# Mutating a minibinder against the Clp R domain of ClpC

The target is the Clp R domain of ClpC, the ATP-binding subunit of the ATP-dependent Clp protease from Staphylococcus aureus.

Target sequence: FGRLTERAQRVLAHAQEEAIRLNHSNIGTEHLLLGLMKEPEGIAAKVLESFNITEDKVIEEVEKLIGHGQDHVGTLHYTPRAKKVIELSMDEARKLHHNFVGTEHILLGLIRENEGVAARVFANLDLNITKARAQVVKALGN

Starting binder sequence: SREEEIRALIREIIALLKRLVERAKKSPRARFYLELILEALAEYIELSARNGGKFNPSELRFFVILLRIFLSNPPSEDQDDELEDEDDRRWRQQ

Here is the predicted structure of the unmutated complex.
Amino acid sequence: FGRLTERAQRVLAHAQEEAIRLNHSNIGTEHLLLGLMKEPEGIAAKVLESFNITEDKVIEEVEKLIGHGQDHVGTLHYTPRAKKVIELSMDEARKLHHNFVGTEHILLGLIRENEGVAARVFANLDLNITKARAQVVKALGN
Amino acid sequence: SREEEIRALIREIIALLKRLVERAKKSPRARFYLELILEALAEYIELSARNGGKFNPSELRFFVILLRIFLSNPPSEDQDDELEDEDDRRWRQQ
């Protein structure tokens, strides 16, 4: 247990920025996924792109499922499922004996949280969850 | 300075923890997150004690980020346990 990598911190900032740009009232699992794609050099983005899941495809699916909001929101908040993804990310890092949480752990958290908007995006884009998990582990070079 | 940053982060963690404790009195979800954070802090404090009492600003900043995420709900806390239903209502596939 330890710290969020600088790239993972940027992913969280990107997620908030994407929610604001879409006029959404909260930060959900879909925004965490969009945030991962905004860091193309991170392990999470590289794994997803190796399965033909690109930023443009993710944006298209998120907009199809949720649309653009019309609400102004003074303060954004994380949805319960987005909070669960953060919890699961910490658990994935612990299981791998890592003292940091990186983009790869956030991706593993998104994969394990299987009921939110991000899970629907993965299903609609035909992500093989078993192979994606294996590719993350391989990229970590244990 | 680094020492001033560490003290500021610790003060912020304590302030955020107090807020989470108040929510945990009314919300089982907030209580779960409080227990998660307290377990992680206890582990971190034990590691710090073994390493000469050193705190790392990056690790303290991580606790601030987690607490802010878990506290991100509006002040009307009566809705914490209902957010999962609202998350499901955002689907447009009806």

Every structure and binding effect described here is a computer prediction, not a measurement.

## Asn73→Gly and Trp91→Arg

Do the binder mutations Asn73→Gly and Trp91→Arg make the complex less stable? No, it is predicted to become more stable, and this candidate becomes the current lead.

In a binder loop, Asn73's hydrogen bond to target Lys83 gives way to a backbone bond from Gly73 to target His77. On binder helix 4, Arg91 loses tryptophan's packing against target Leu65, Gly116, Val117 and Arg120, and sits near Arg120's like charge. That looks costly, so glycine may supply the benefit, but the pair cannot establish this.

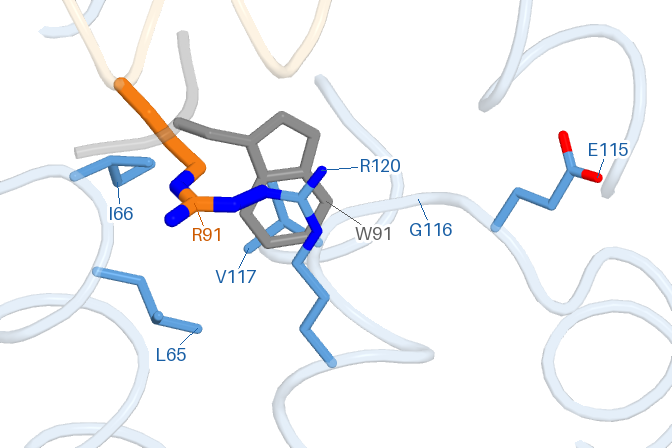
Trp91→Arg, with the old side chain in gray, the new one in orange, and target residues including Leu65, Val117 and Arg120 in blue. The close-ups each come from a single predicted structure, whose polar contacts are dashed; the description keeps to bonds found in a majority of the models.

## Ser72→Val and Glu86→Val

Do Ser72→Val and Glu86→Val help or hurt? They hurt predicted binding badly, so the lead stands.

Valine lacks the hydroxyl that lets loop residue Ser72 bond to the backbone of target Tyr78. On helix 4, Val86 trades a hydrogen bond to target Thr79 for packing against target Val117 and Arg120, and the binder shifts. Either lost bond could matter.

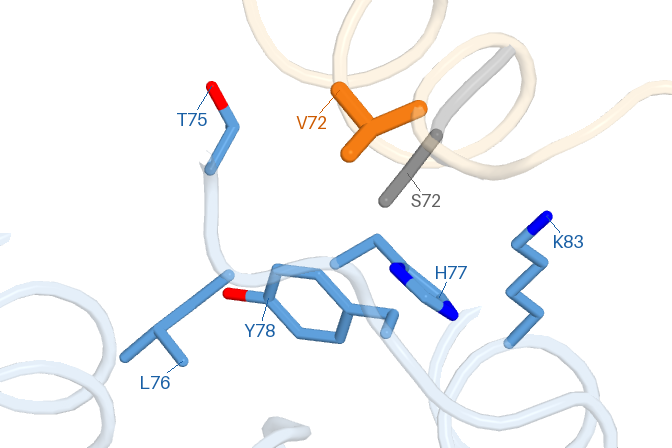
Ser72→Val beside target His77, Tyr78 and Lys83.

## Ile69→Ser and Gln94→Leu

Does the candidate with Ile69→Ser and Gln94→Leu bind less or more avidly than the current lead? Far less avidly, by prediction, and it is dropped.

Ile69 on helix 3 rests against target Tyr78 and Ile86, while the binder's terminal Gln94 bonds to the backbone of target Leu65 and Ile66. Serine presumably offers too little hydrophobic surface, and leucine's side chain cannot hydrogen-bond. The candidate cannot be placed reliably, so its contacts are unknown.

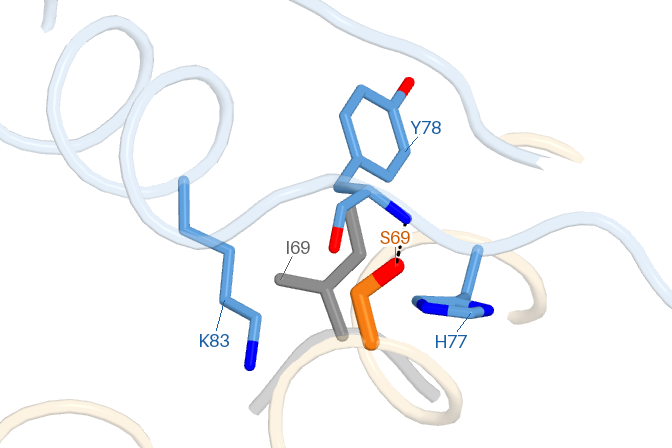
Ile69→Ser near target His77, Tyr78 and Lys83, with the old binder overlaid on the new pose.

## Phe62→Ser and Asp87→Tyr

Do Phe62→Ser and Asp87→Tyr improve binding? Yes, predicted binding improves, and both are carried forward.

Phe62 on helix 3 covers target Phe1 through Leu4, plus Val101. The smaller Ser62 still touches Arg3 and Leu4, and adds hydrogen bonds to the target's Leu4 backbone and Gln9. On helix 4, Tyr87 loses aspartate's contact with target Val117 and finds no consistent partner. The binder shifts, bringing its Leu36 and Glu39 onto target Phe1. Removing the ring may allow a better fit, though neither mutation is tested alone.

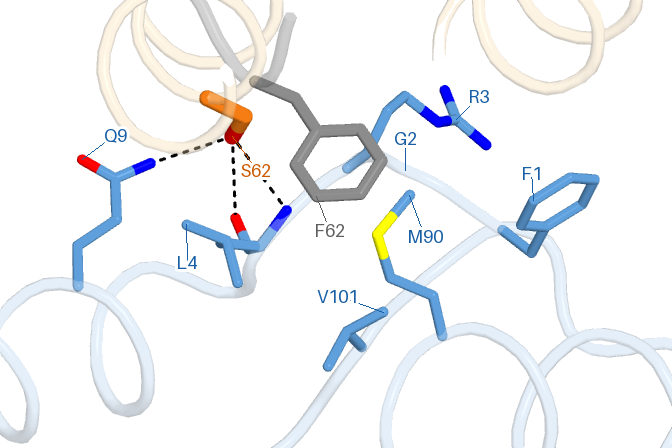
Phe62→Ser among target Phe1, Arg3, Leu4 and Gln9.

## Phe32→Arg and Glu59→Asp

Which direction does affinity move with Phe32→Arg and Glu59→Asp? Upward, in the prediction, making this the current lead.

On helix 2, Phe32 lies against target Glu87. Arg32 forms a salt bridge with it instead, plausibly a better match despite the nearby positive charge of target Lys84. On helix 3, Asp59 preserves glutamate's packing and salt bridge with target Arg3. The new bridge is an appealing explanation, but the shorter acid may also contribute.

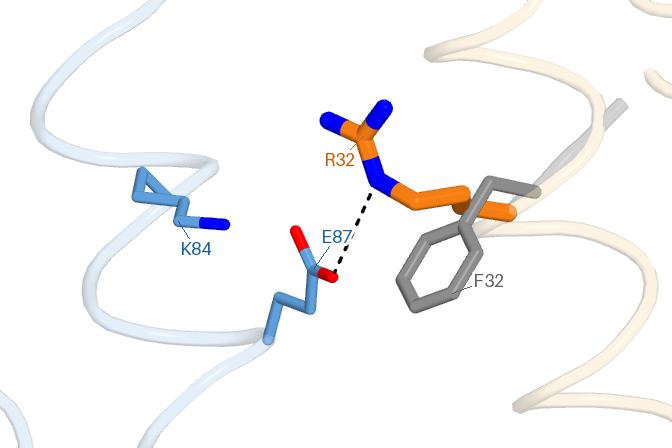
Phe32→Arg beside target Lys84 and Glu87.

## Leu83→Asp and Arg90→Leu

Do Leu83→Asp and Arg90→Leu destabilize the association? No, computed stability is about the same, and neither is kept.

Both sit on helix 4. Asp83 gives up leucine's packing against target Pro80 and Arg81 but gains a salt bridge to target Lys84. Leu90 loses arginine's packing and hydrogen bond with target Ile66. The gains and losses may cancel.

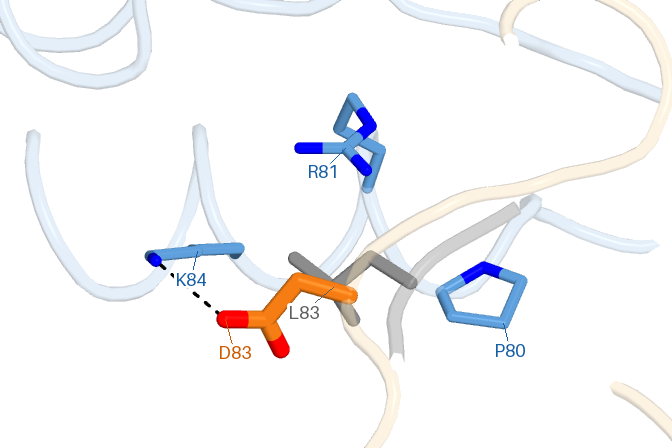
Leu83→Asp beside target Pro80, Arg81 and Lys84.

## Ala42→Arg and Glu86→Pro

Do Ala42→Arg and Glu86→Pro help or hurt? Neither, according to the prediction, so the lead is unchanged.

Position 42 on helix 2 has no lasting target contact with either side chain. On helix 4, Glu86 only grazes target Ser25, and Pro86 merely brushes target Arg81 and Glu115 through Val117. Neither position seems to bear much load in this lead.

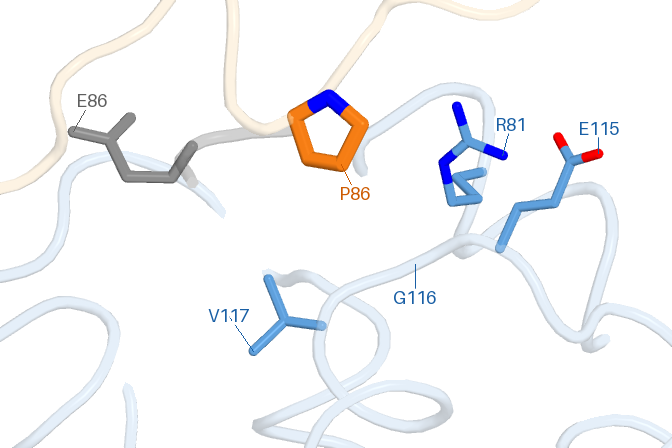
Glu86→Pro near target Arg81, Glu115 and Val117, with the old binder overlaid on the new pose.

## Tyr87→Glu and Arg91→Glu

With Tyr87→Glu and Arg91→Glu, does the binder hold on less or more avidly? About equally avidly, as modelled, and the pair is set aside.

Glu91 turns a like-charge encounter with target Arg120 into a salt bridge. Glu87 bridges to target Arg81, but approaches the target's negative Glu30 and loses tyrosine's packing against target Leu65, Ile66 and Arg120. Those costs may offset the improved charge pairing.

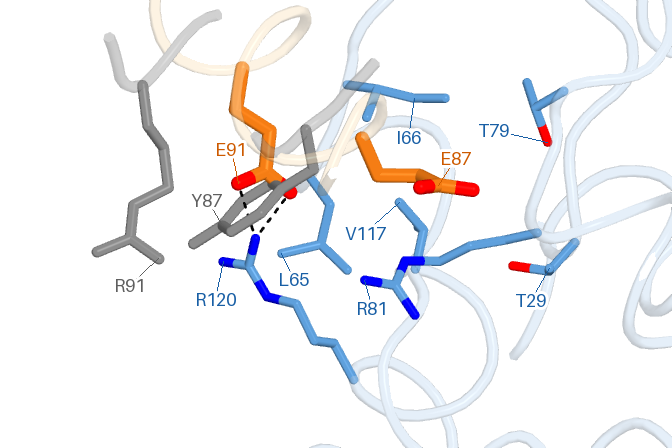
Tyr87→Glu and Arg91→Glu among target Leu65, Ile66, Arg81 and Arg120.

## Ala40→Ile and Leu47→Ser

Which way do Ala40→Ile and Leu47→Ser move affinity? Predicted affinity moves downward, so the lead stays.

On helix 2, Ile40 extends alanine's contact with target Phe1 to Gly2 and Met90, while Ser47 loses leucine's packing against target Asn99. Binder Leu36 and Glu39 also come off Phe1. Extra bulk at position 40 may displace its neighbors, or the missing leucine may be responsible.

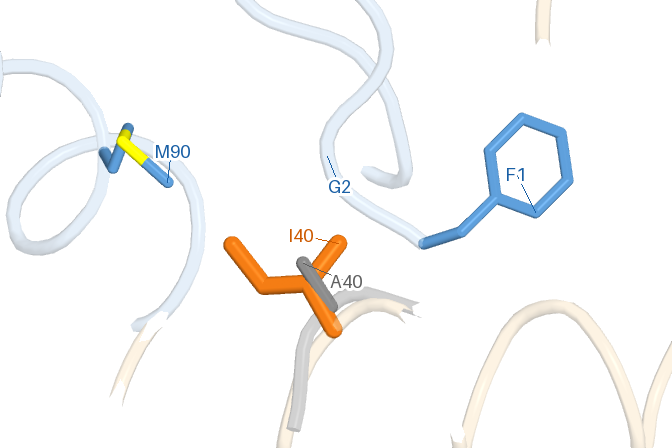
Ala40→Ile against target Phe1, Gly2 and Met90.

## Glu43→Tyr and Leu66→Asp

Do Glu43→Tyr and Leu66→Asp improve binding? No, predicted binding is far worse, and both are discarded.

In the lead, Glu43 on helix 2 bonds to the backbone of target Phe1, and Leu66 on helix 3 nestles against target Gly2, Leu4 and Met90. No dependable arrangement emerges for the candidate. Putting a charge in that hydrophobic patch is a likely penalty, though Tyr43 could add to it.

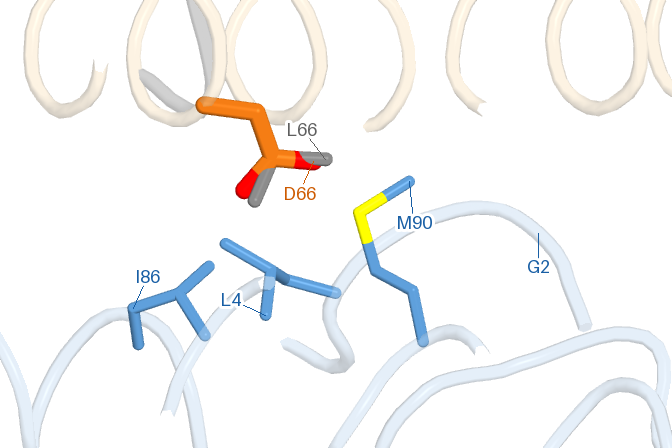
Leu66→Asp with target Gly2, Leu4, Ile86 and Met90.

## Arg91→Trp

Does Arg91→Trp make the association less stable? No, predicted stability rises, and this candidate becomes the current lead.

Arg91 offers only a positive charge near target Arg120. The restored tryptophan spreads across target Leu65, Ile66, Gly116, Val117 and Arg120, probably both burying surface and relieving repulsion. This single mutation also suggests that the first candidate improves despite losing its tryptophan.

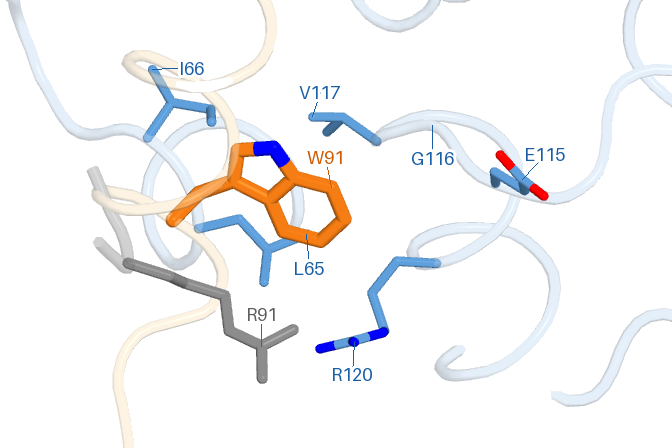
Arg91→Trp near target Leu65, Ile66, Val117 and Arg120, with the old binder overlaid on the new pose.

## Glu39→Tyr and Leu66→Tyr

Do Glu39→Tyr and Leu66→Tyr help or hurt? Neither: computed binding holds about level, and the lead is retained.

Tyr39 on helix 2 still touches target Phe1 but forfeits the salt bridge to target Arg94. Tyr66 keeps leucine's partners, reaches target Ile86 and bonds to the backbone of target Gly2. Position 66 appears to accommodate a ring, although a gain there could mask a loss at 39.

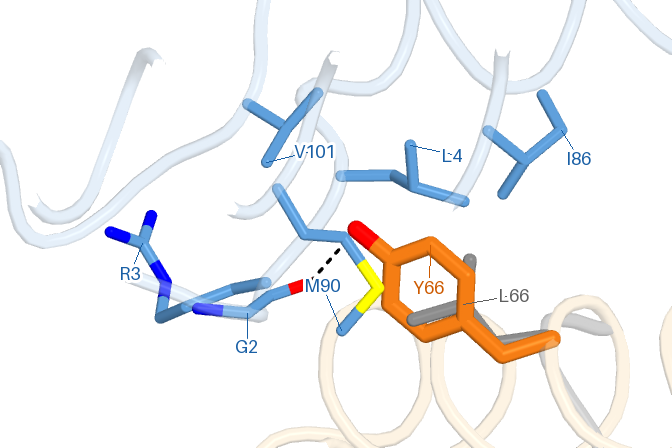
Leu66→Tyr among target Gly2, Leu4, Ile86 and Met90.

## Leu47→Asn and Phe63→Ala

Does the candidate carrying Leu47→Asn and Phe63→Ala bind less or more avidly? It is expected to bind about equally avidly, and is not adopted.

Asn47 only skims target Asn99, where leucine packs, and Ala63 on helix 3 loses the ring's contact with target Gly2. Both contacts seem dispensable. That casts suspicion on Ile40 in the earlier pair with Ser47, although serine and asparagine need not behave alike.

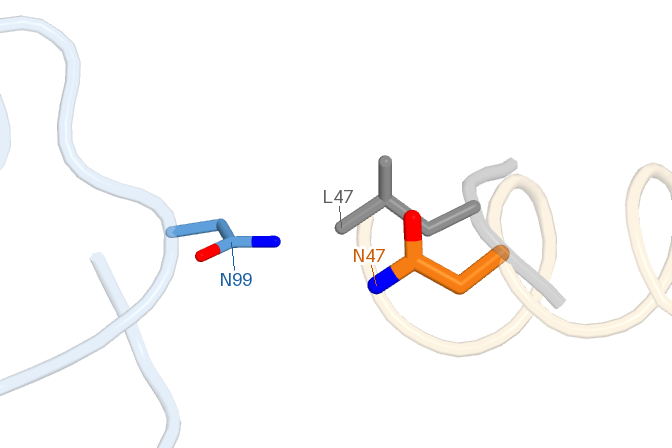
Leu47→Asn beside target Asn99.

## Arg32→Glu

Does Arg32→Glu improve binding? No, it weakens predicted binding, so arginine stays.

The salt bridge to target Glu87 is replaced by two neighboring negative charges, and Glu32 forms no compensating bridge to target Lys84. Together with the earlier move from phenylalanine to arginine, this suggests that Glu87 sets the charge preference here.

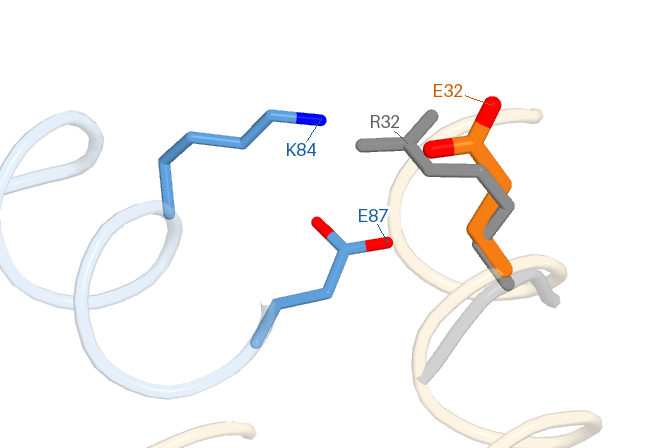
Arg32→Glu beside target Lys84 and Glu87.

## Trp91→Ala

Where does affinity go with Trp91→Ala? Downward, as computed, and the lead keeps its tryptophan.

Alanine still touches target Arg120 but no longer reaches target Leu65, Ile66, Gly116 or Val117. Because alanine brings no repulsive charge, the result implies that tryptophan's broad surface matters in itself.

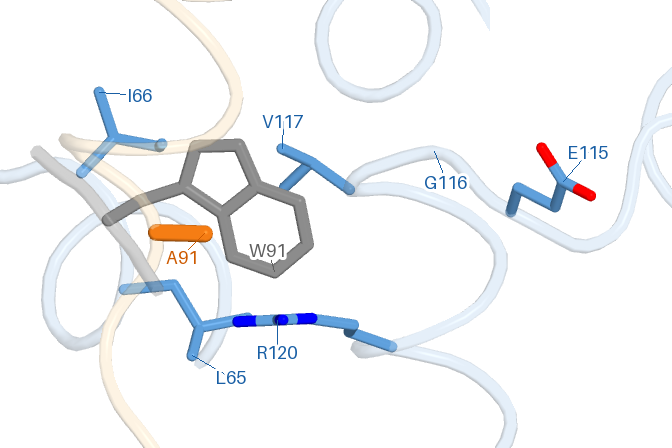
Trp91→Ala with target Leu65, Ile66, Val117 and Arg120.

## Glu43→Asp and Trp91→Arg

Do Glu43→Asp and Trp91→Arg make the complex less stable? Yes, modelled stability falls, and neither is kept.

The shorter Asp43 touches target Phe1 but loses the hydrogen bond to its backbone and the contact with target Asn99. Arg91 makes no persistent contact in place of tryptophan's packing. That fits the single mutations at 91, leaving the share owed to Asp43 uncertain.

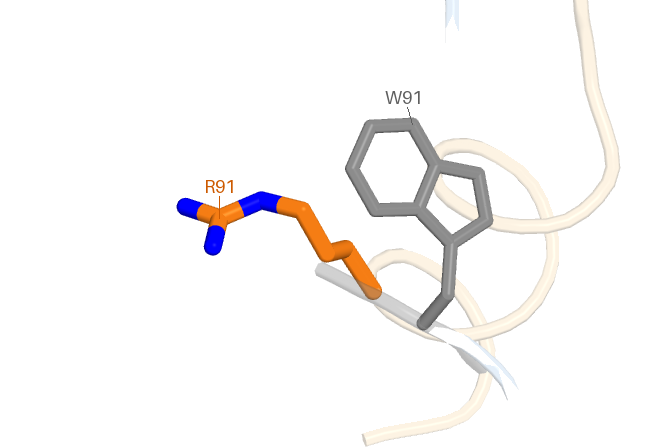
Trp91→Arg, with the old binder overlaid on the new pose and no target residue near enough to draw.

## Tyr33→Asn and Leu36→Asp

Do Tyr33→Asn and Leu36→Asp help or hurt? They are predicted to hurt, and the lead stands.

On helix 2, Tyr33 lies against target Lys83 and Glu87, and Leu36 against target Phe1, Glu87 and Met90. Asn33 instead hydrogen-bonds to Glu87, and Asp36 bridges to target Arg94, while binder Arg32 loses its salt bridge. The new polar links apparently cannot repay these losses.

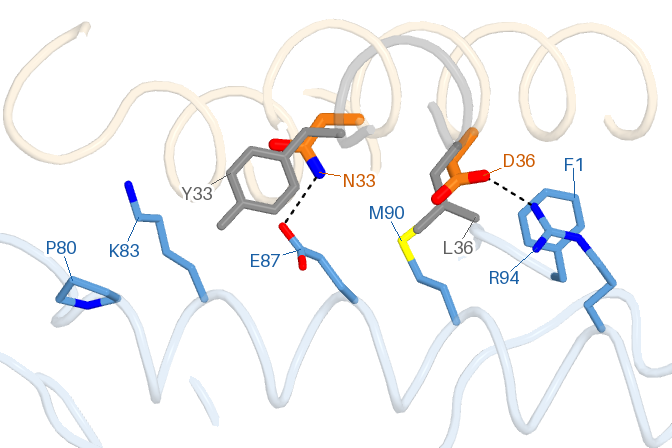
Tyr33→Asn and Leu36→Asp among target Phe1, Lys83, Glu87, Met90 and Arg94.

## Tyr33→Arg and Trp91→Lys

With Tyr33→Arg and Trp91→Lys, does the candidate bind less or more avidly than the current lead? Less avidly, by prediction, so it is dropped.

Arg33 keeps tyrosine's packing partners and bridges to target Glu87, but sits near the target's positive Lys83, and binder Arg32 loses its own bridge to Glu87. Lys91 finds no stable partner. Losing tryptophan could explain the decline, so Arg33 is hard to judge.

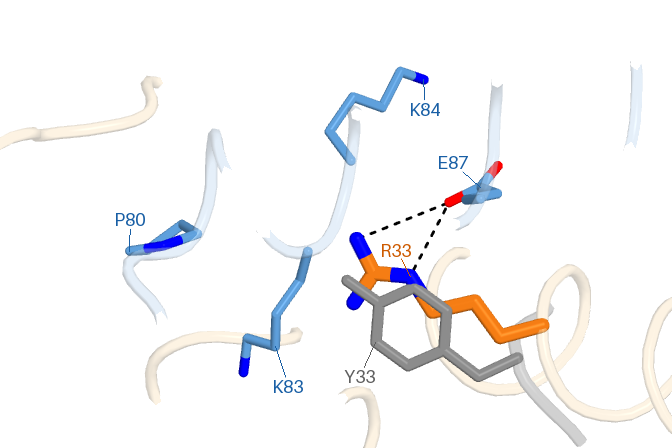
Tyr33→Arg near target Pro80, Lys83, Lys84 and Glu87.

## Glu39→Arg and Asp88→Glu

Do Glu39→Arg and Asp88→Glu improve binding? No, predicted binding worsens, and the lead remains.

Arg39 still touches target Phe1 but faces target Arg94 with a like charge where glutamate makes a salt bridge. On helix 4, Glu88 preserves aspartate's bridge to target Arg81. The charge reversal is therefore the likelier cause, though it is not tested alone.

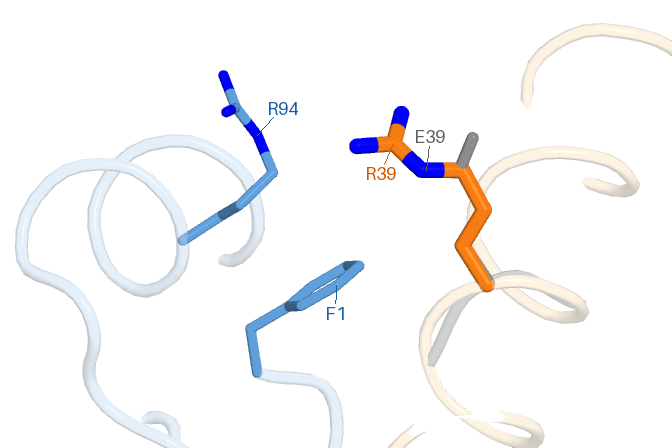
Glu39→Arg beside target Phe1 and Arg94.

## What this target wants from a binder

The best design overall is the lead produced by Arg91→Trp, which is predicted to bind far better than the start. It carries Phe32→Arg, Glu59→Asp, Phe62→Ser, Asn73→Gly and Asp87→Tyr, with Trp91 back in place.

Final binder sequence: SREEEIRALIREIIALLKRLVERAKKSPRARRYLELILEALAEYIELSARNGGKFNPSDLRSFVILLRIFLSGPPSEDQDDELEDEYDRRWRQQ

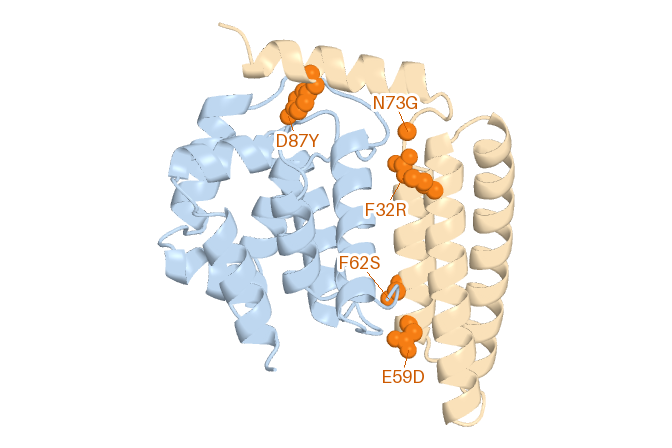
The final complex, with the target in pale blue, the binder in pale orange and side chains that differ from the start as orange spheres.

The predictions favor a large aromatic side chain at binder position 91, covering the target patch around Leu65, Ile66 and Val117. Tryptophan beats both alanine and arginine in single mutations. Paired mutations give less direct support for hydrophobic packing by binder Leu36, Leu66 and Ile69 across target Phe1, Leu4, Tyr78, Ile86 and Met90, with binder Tyr33 alongside.

Around that packing, they favor complementary charges, most clearly binder Arg32 facing target Glu87, and probably binder Glu39 facing target Arg94. The best design also places acids at 59 and 88 opposite target Arg3 and Arg81, and uses its Glu43, Ser62 and Ser72 to hydrogen-bond to the target's backbone. Binder positions 42, 47 and 63 appear more forgiving.

The predictions argue against shrinking or charging position 91 and reversing the charge at 32. More tentatively, they disfavor a positive charge at 39, extra bulk at 40, losing the hydroxyl at 72, and small polar or acidic side chains at 36, 66 and 69. A new salt bridge is no guarantee of better predicted binding when it comes at the expense of hydrophobic packing.